# Shaping a nanobody against an S-type pyocin domain-containing protein

The target is an S-type pyocin domain-containing protein from Gammaproteobacteria, or possibly one domain of it. Its site is mostly helical and mixes aromatic, polar and charged side chains.

Target sequence: MTLSGSRQIPGWSQCIFTLIVLMVKRHTRRFGELEDNKLMIERLEKILTNKLTATDIDKRFYTHEIRELERYRMLGIPDDVNDKSVWNDAHTATLEDFKINEKTQPLYTSEAEDAYIKAELKNSLGSK

Starting nanobody (VHH): QVQLQESGGGLVQAGGSLRLSCTTSGLLVARLSGSWFRQAPGEEREFVGAISSRGGYTDYADSVKGRFTISRDNAKNTFYLQMNSLKTEDTAVYYCAATRGRSGFGEEDMDYWGQGTQVTVSS

Here is the predicted structure of the unmutated complex.
């Protein structure tokens, strides 16, 4: 029996969360290297290794990404394809499934959102 | 506090091209999803197309697919609607709208609206 202070024996929740992180990575990779996804995945990896406690934002993010992946699969879109014509419908339908208003219940930490914006501004000013 | 200002409307011959601009102030355009709507006299306002804040994903009404292109210039804080192969049916007042949301392109999703600019396509 694992004692409350021991983390040496992995449990079923650890195995399930590993699969969650892998599925989130699979889905987010289709969109390219977006800075907000990168930072959120770094958070999930820290949560997996008990270096960070999951917040409601983290839980909304991975729950949404997994359901959205399932929706892409139901539409017949291969996991590695970014079908840009589908994203808005899939994203908004997934928010509706969980009754999430993204304006008041964010899927991304403010740090992740700011990193995305900084990267977008940097690309616009410093590149072609 | 956020304001949208449209420009570039006018009279153009059928088959021609026109570029509408929507300059934003009060918030960086990079944080906004932008949508274009249009309304012909006596008609309901209809969705033309949109670009998401995240990822730059675009969507278009079937009637304009392949002819219209939406883009964003972060340095100029501006959304664009490039209209090619214009038809007389494209004659309308065009409205720029924006939301802080990362998705959702319908009228009900929009937080900010421009004043509209007239586009007239002559035969």
């Amino acid at each position: 029996m694992t004692l409350s202070g021991s983390r040496q024996i992995p449990g079923w929740s650890q195995c399930i969360f590993t699969l969650i992180v892998l599925m989130v990575k699979r889905h987010t990779r289709r969109f390219g290297e977006l800075e907000d996804n990168k930072l959120m995945i770094e958070r999930l990896e820290k949560i997996l290794t008990n270096k960070l406690t999951a917040t409601d934002i983290d839980k909304r993010f991975y729950t949404h990404e997994i359901r959205e992946l399932e929706r892409y699969r139901m539409l017949g879109i291969p996991d590695d394809v970014n079908d840009k014509s589908v994203w808005n419908d899939a994203h908004t339908a997934t928010l509706e499934d969980f009754k999430i208003n993204e304006k008041t219940q964010p899927l991304y930490t403010s740090e992740a959102e700011d990193a995305y914006i900084k990267a977008e501004l940097k690309n616009s000013l410093g590149s072609k | 506090q956020v304001q949208l200002q449209e420009s570039g409307g006018g009279l153009v011959q059928a088959g021609g091209s026109l570029r509408l601009s929507c300059t934003t102030s009060g918030l960086l355009v990079a944080r906004l999803s932008g949508s274009w709507f249009r309304q012909a006299p006596g008609e309901e306002r209809e969705f033309v197309g949109a670009i998401s804040s995240r990822g730059g994903y675009t969507d278009y009404a079937d009637s304009v697919k392949g002819r219209f292109t939406i883009s964003r210039d972060n340095a100029k804080n501006t959304f664009y609607l490039q209209m090619n192969s214009l038809k007389t049916e494209d004659t309308a007042v065009y409205y720029c709208a924006a939301t802080r949301g990362r998705s959702g392109f319908g009228e009900e999703d929009m937080d900010y609206w421009g004043q509209g600019t007239q586009v007239t396509v002559s035969s």

Numbering runs sequentially along each chain, without an antibody scheme, and every edit is to the binder. All structures and effects on binding are computed, not measured.

## Step 1. Position 28

With tyrosine in place of Leu28 in CDR1, predicted affinity decreases sharply relative to the starting design. Leucine only grazes target Leu121, and the variant has no reliable pose. This edge position may lack room for a ring.

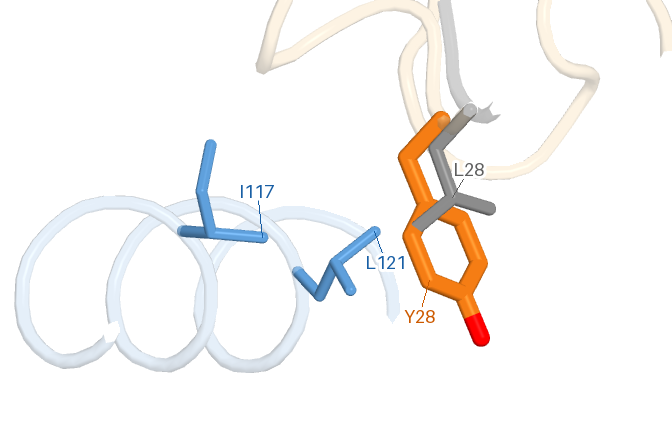
Tyrosine (orange) in place of Leu28 (gray), with target Ile117 and Leu121 (blue). In every panel, a dashed line is a polar contact in that particular model; a bond that most other predictions lack is treated as absent in the text.

## Step 2. Positions 101 and 102

It would seem that aspartate in place of Gly101 and glutamine in place of Arg102 leave predicted affinity lower. In CDR3, Gly101 brushes target Lys103, while Arg102 forms a salt bridge with target Asp36 and lies against Glu102 and Tyr108. The variant's placement is uncertain. Losing the positive charge may matter, but the two edits cannot be separated.

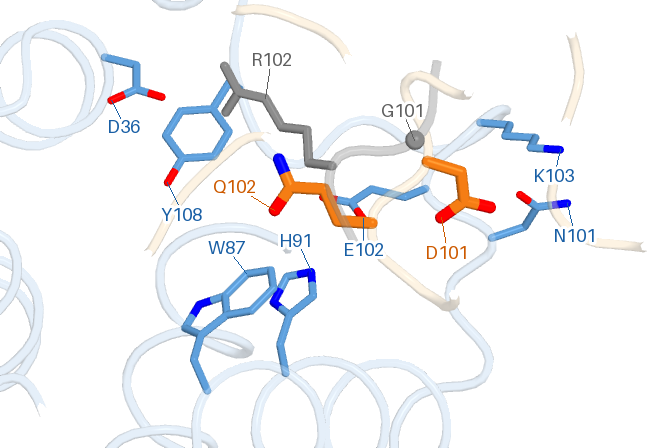
Aspartate and glutamine in place of Gly101 and Arg102, with target Asp36, Glu102, Lys103 and Tyr108.

## Step 3. Position 54

With serine in place of Arg54 in CDR2, modelled affinity moves steeply downward. Arginine pairs with target Asp36, hydrogen-bonds to Asn37 and Tyr108, and rests on Tyr116. No dependable pose emerges for serine, which is probably too short to span this network.

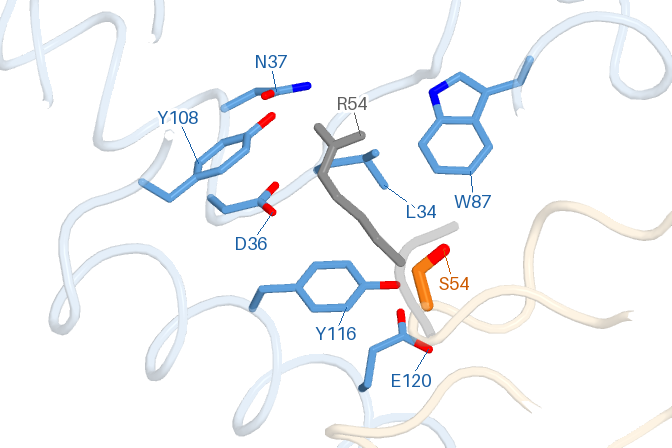
Serine in place of Arg54, laid onto the earlier pose, with target Asp36, Asn37, Tyr108 and Tyr116.

## Step 4. Positions 28 and 31

The binder takes tryptophan in place of Leu28 and phenylalanine in place of Arg31, and its predicted affinity falls greatly. In CDR1, Leu28 contributes little contact, but Arg31 pairs with target Asp114 and leans on Ile117. The variant cannot be placed reliably. Added bulk, lost charge or both could be responsible.

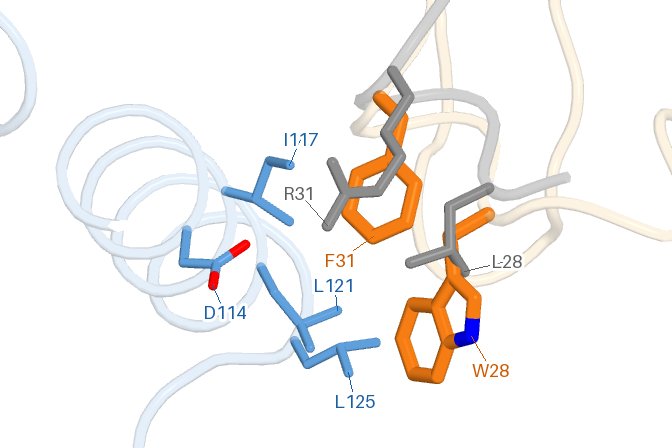
Tryptophan and phenylalanine in place of Leu28 and Arg31, with target Asp114, Ile117 and Leu121.

## Step 5. Position 55

Predicted binding with proline in place of Gly55 in CDR2 surpasses that of the starting design, until now the best. Glycine's backbone hydrogen bond to target Tyr116 gives way to packing against Trp87, and covering that aromatic surface may explain the gain. Binder Tyr57 and Ser103 gain hydrogen bonds to target Asn82 and Thr92 respectively, and binder Arg102 switches its salt bridge from target Asp36 to Glu102. Proline is carried forward.

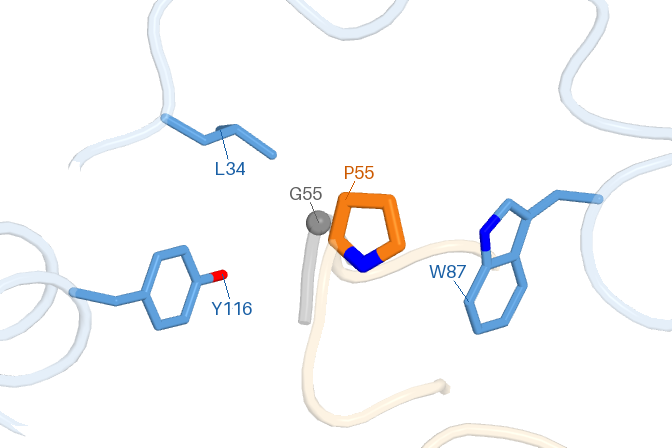
Proline in place of Gly55, with target Leu34, Trp87 and Tyr116.

## Step 6. Position 57

With histidine in place of Tyr57 in CDR2, computed affinity decreases sharply against the best design so far. Tyrosine hydrogen-bonds to target Asn82 and lies against Lys84 and Trp87. Histidine keeps Trp87 and meets target Phe31, while the backbone of binder Ser53 bonds to target Tyr116. These gains apparently cannot replace the larger ring's contacts.

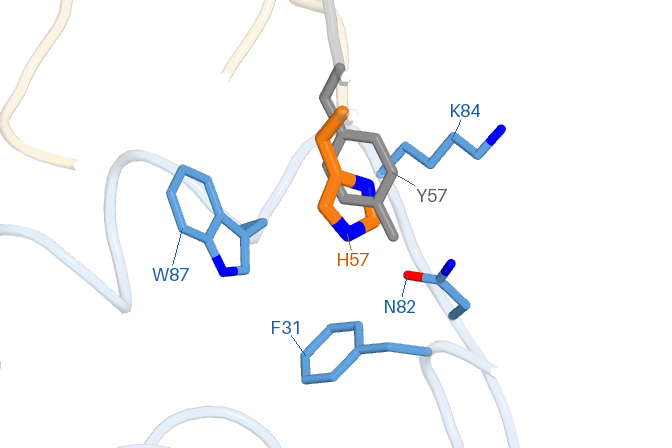
Histidine in place of Tyr57, with target Phe31, Asn82, Lys84 and Trp87.

## Step 7. Position 31

It would seem that threonine in place of Arg31 leaves predicted affinity far lower. The variant has no trustworthy pose. Short and neutral, threonine cannot reproduce the salt bridge to target Asp114 and may also miss Ile117.

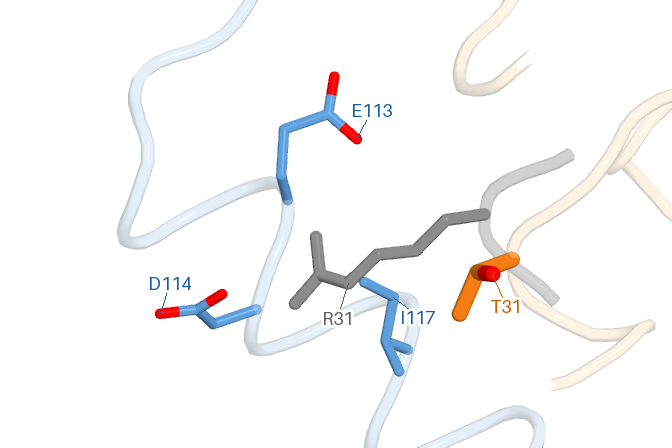
Threonine in place of Arg31, with target Glu113, Asp114 and Ile117.

## Step 8. Position 103

With glycine in place of Ser103 in CDR3, modelled affinity moves upward. Serine presses on target Trp87 and His91 and hydrogen-bonds to Thr92, whereas glycine only skims them.

In CDR2, Ser53 gains a backbone bond to target Tyr116, and Pro55 reaches target Leu34. Binder Arg54 leaves target Asp36 for Trp87, which binder Ser52 releases. Removing the side chain may let the loops settle more comfortably. Glycine is carried forward.

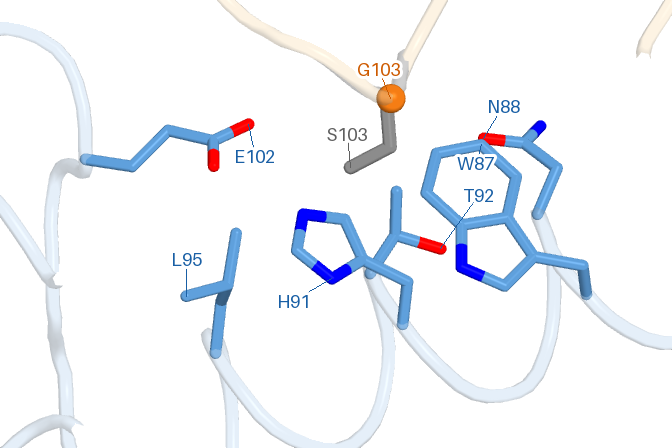
Glycine in place of Ser103, with target Trp87, His91 and Thr92.

## Step 9. Position 103

The binder takes alanine in place of Gly103, and its predicted affinity falls. The methyl group restores packing against target Trp87 and His91, but binder Arg102 loses its backbone hydrogen bond to target Glu102. Even a small side chain seems to disturb the loop, so extra contact need not help.

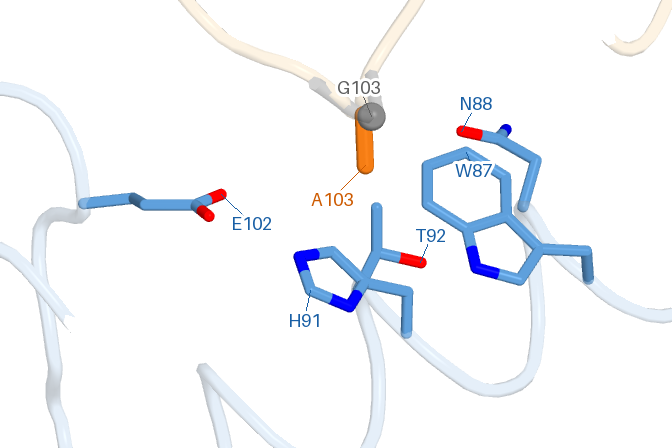
Alanine in place of Gly103, with target Trp87, His91 and Glu102.

## Step 10. Position 102

Predicted binding with glutamate in place of Arg102 trails far behind that of the best design so far. In that design arginine again pairs with target Asp36, besides lying against Trp87 and Tyr108. The variant's pose is unresolved, but repulsion from target Asp36, Glu102 and Glu113 is a plausible cause.

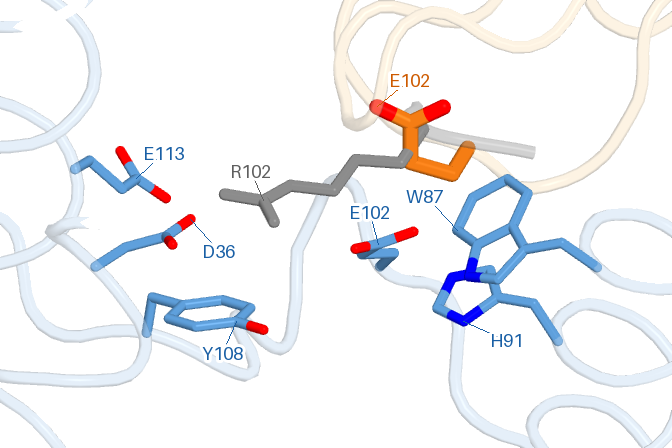
Glutamate in place of Arg102, with target Asp36, Glu102 and Glu113.

## Step 11. Position 104

With aspartate in place of Gly104 in CDR3, computed affinity decreases greatly. Glycine's backbone hydrogen-bonds to target Asn88, while aspartate merely brushes Asn88 and Thr92. Binder Arg54 gains a bond to target Tyr108, but this does not compensate. The loop may need glycine's small size or flexibility to approach closely.

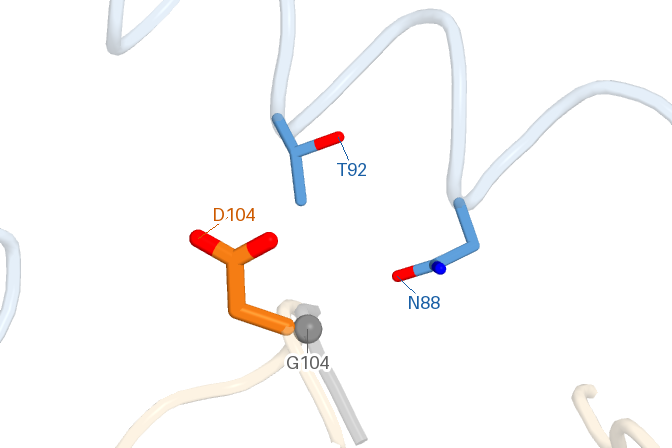
Aspartate in place of Gly104, with target Asn88 and Thr92.

## Step 12. Position 111

It would seem that serine in place of Asp111 in CDR3 leaves predicted affinity much lower. Aspartate sits against target Lys103 in a salt bridge. With no reliable pose for the variant, either lost charge or shorter reach could be the cause.

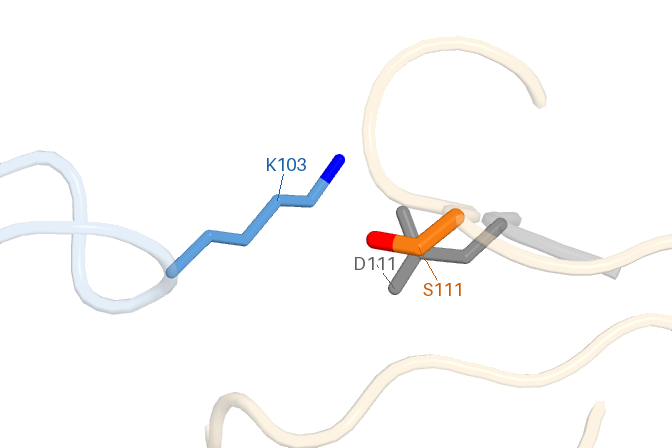
Serine in place of Asp111, with target Lys103.

## Step 13. Position 111

With asparagine in place of Asp111, modelled affinity moves steeply downward, and the pose is again uncertain. Asparagine nearly matches aspartate in size but is neutral, which suggests that the pairing with target Lys103 depends on charge.

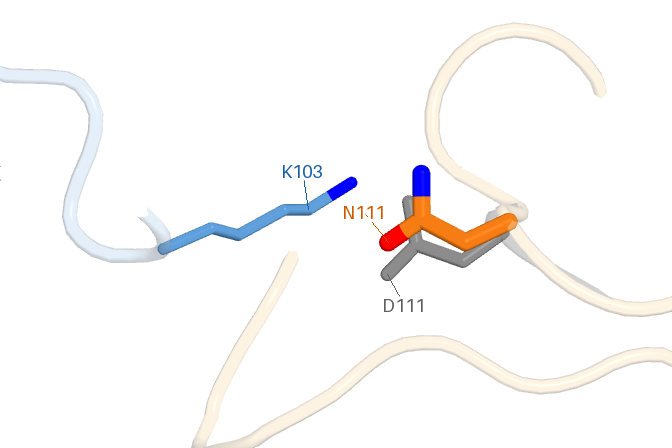
Asparagine in place of Asp111, laid onto the earlier pose, with target Lys103.

## Step 14. Positions 55 and 102

The binder takes leucine in place of Pro55 and valine in place of Arg102, and its predicted affinity falls. Position 55 trades target Leu34 and Tyr116 for Phe31 and Trp87. Valine meets target Trp87 and His91 and makes backbone bonds to Thr92 and Glu102, but cannot pair with Asp36. New salt bridges from binder Arg31 and Arg54, to target Glu113 and Asp36 respectively, do not offset the loss. Neither edit alone can be blamed.

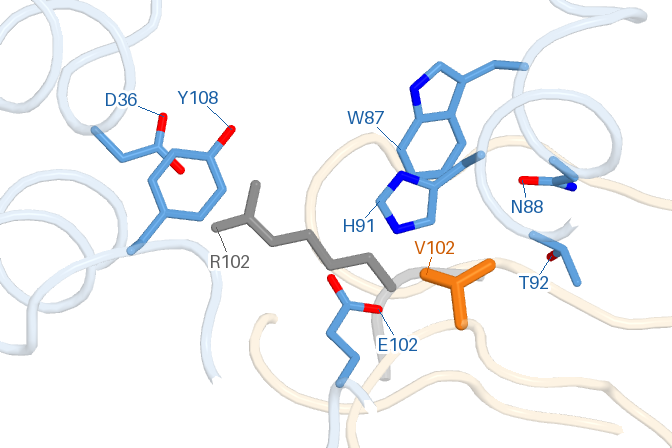
Valine in place of Arg102, with target Asp36, Trp87, His91, Thr92 and Glu102.

## Step 15. Position 28

Predicted binding with glycine in place of Leu28 trails that of the best design so far. Leucine lightly touches target Ile117 and Leu121, and glycine makes no lasting contact. Such faint contacts explain little, although the losses with both tyrosine and glycine suggest that an intermediate size suits this position.

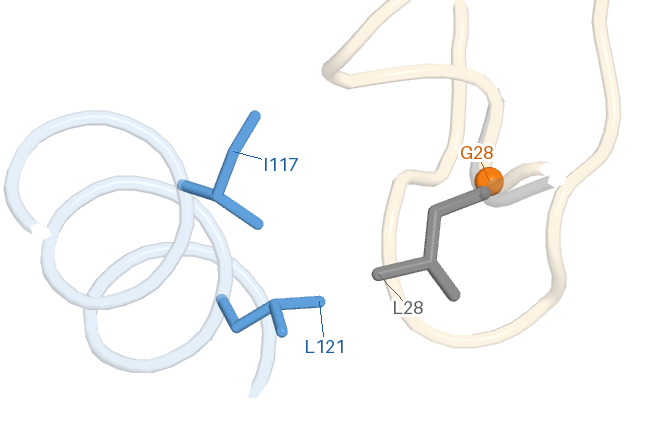
Glycine in place of Leu28, with target Ile117 and Leu121.

## Step 16. Position 57

With tryptophan in place of Tyr57, computed affinity decreases. Tryptophan keeps tyrosine's packing against target Lys84, Trp87 and Asn88 and adds a hydrogen bond to the Lys84 backbone. Binder Arg54 also regains its salt bridge to target Asp36. The contacts do not explain the decline.

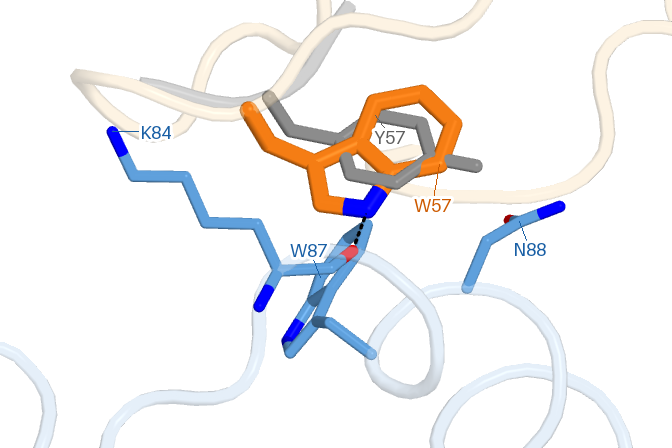
Tryptophan in place of Tyr57, with target Lys84, Trp87 and Asn88.

## Step 17. Positions 55 and 102

It would seem that tryptophan in place of Pro55 and lysine in place of Arg102 leave predicted affinity higher. Where proline meets target Leu34 and Tyr116, tryptophan spreads across Phe31, Leu34, Lys84 and Trp87 and makes a backbone bond to Tyr116.

Lysine pairs with target Glu113 instead of Asp36, while binder Arg54 recovers its links to target Asp36, Asn37 and Tyr108. Broader nonpolar burial and a separate acidic partner for each positive charge may both help, though neither edit is tested alone. Both are carried forward.

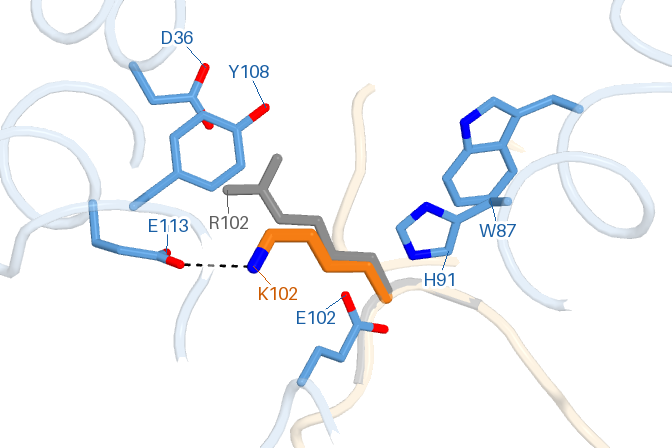
Lysine in place of Arg102, with target Asp36, Glu102, Tyr108 and Glu113.

## Step 18. Position 102

With valine in place of Lys102, modelled affinity moves far downward. Valine lies against target Trp87 and His91 but gives up the salt bridge to Glu113 and the backbone bond to Glu102. Binder Ser53 and Gly103 lose backbone bonds too. Nonpolar packing appears a poor substitute for positive charge here, and lysine stays.

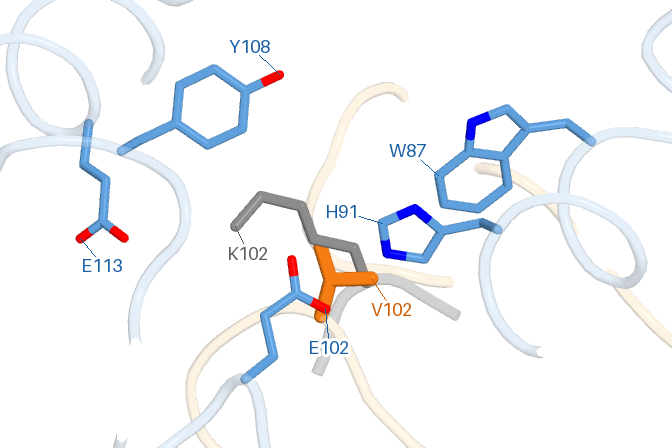
Valine in place of Lys102, with target Trp87, His91, Glu102 and Glu113.

## The resulting design

The best design overall comes from step 17. It carries tryptophan in place of Gly55, lysine in place of Arg102 and glycine in place of Ser103. Its interface is modelled with confidence, and its predicted binding is far better than that of the starting design.

Final sequence: QVQLQESGGGLVQAGGSLRLSCTTSGLLVARLSGSWFRQAPGEEREFVGAISSRWGYTDYADSVKGRFTISRDNAKNTFYLQMNSLKTEDTAVYYCAATRGKGGFGEEDMDYWGQGTQVTVSS

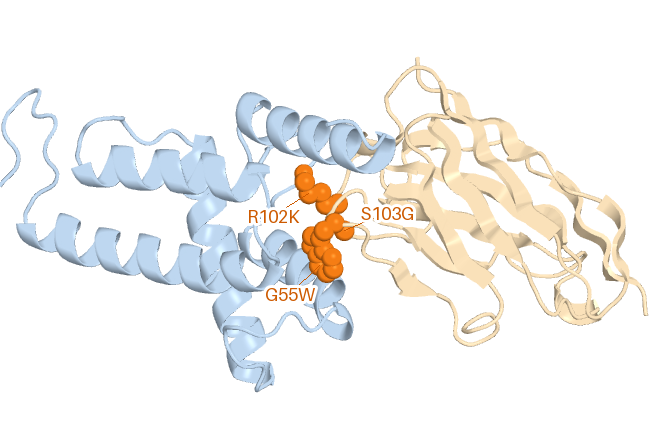
The final complex, with the target pale blue, the binder pale orange and side chains that differ from the start as orange spheres.

## What this target wants from a binder

The predictions favor complementary charges: binder Arg31 against target Asp114, Arg54 against target Asp36, Lys102 against target Glu113, and Asp111 against target Lys103. Around target Trp87, they favor aromatic cover from binder Tyr57 and, at least alongside Lys102, Trp55. Glycines at binder positions 103 and 104 appear to let the CDR3 backbone reach target Glu102 and Asn88, and leucine fares best among the residues tried at binder position 28.

The predictions argue against neutralizing any of those binder charges, making position 102 acidic, or adding side chains at 103 or 104. They also disfavor histidine or tryptophan at 57, and either an aromatic ring or glycine at 28.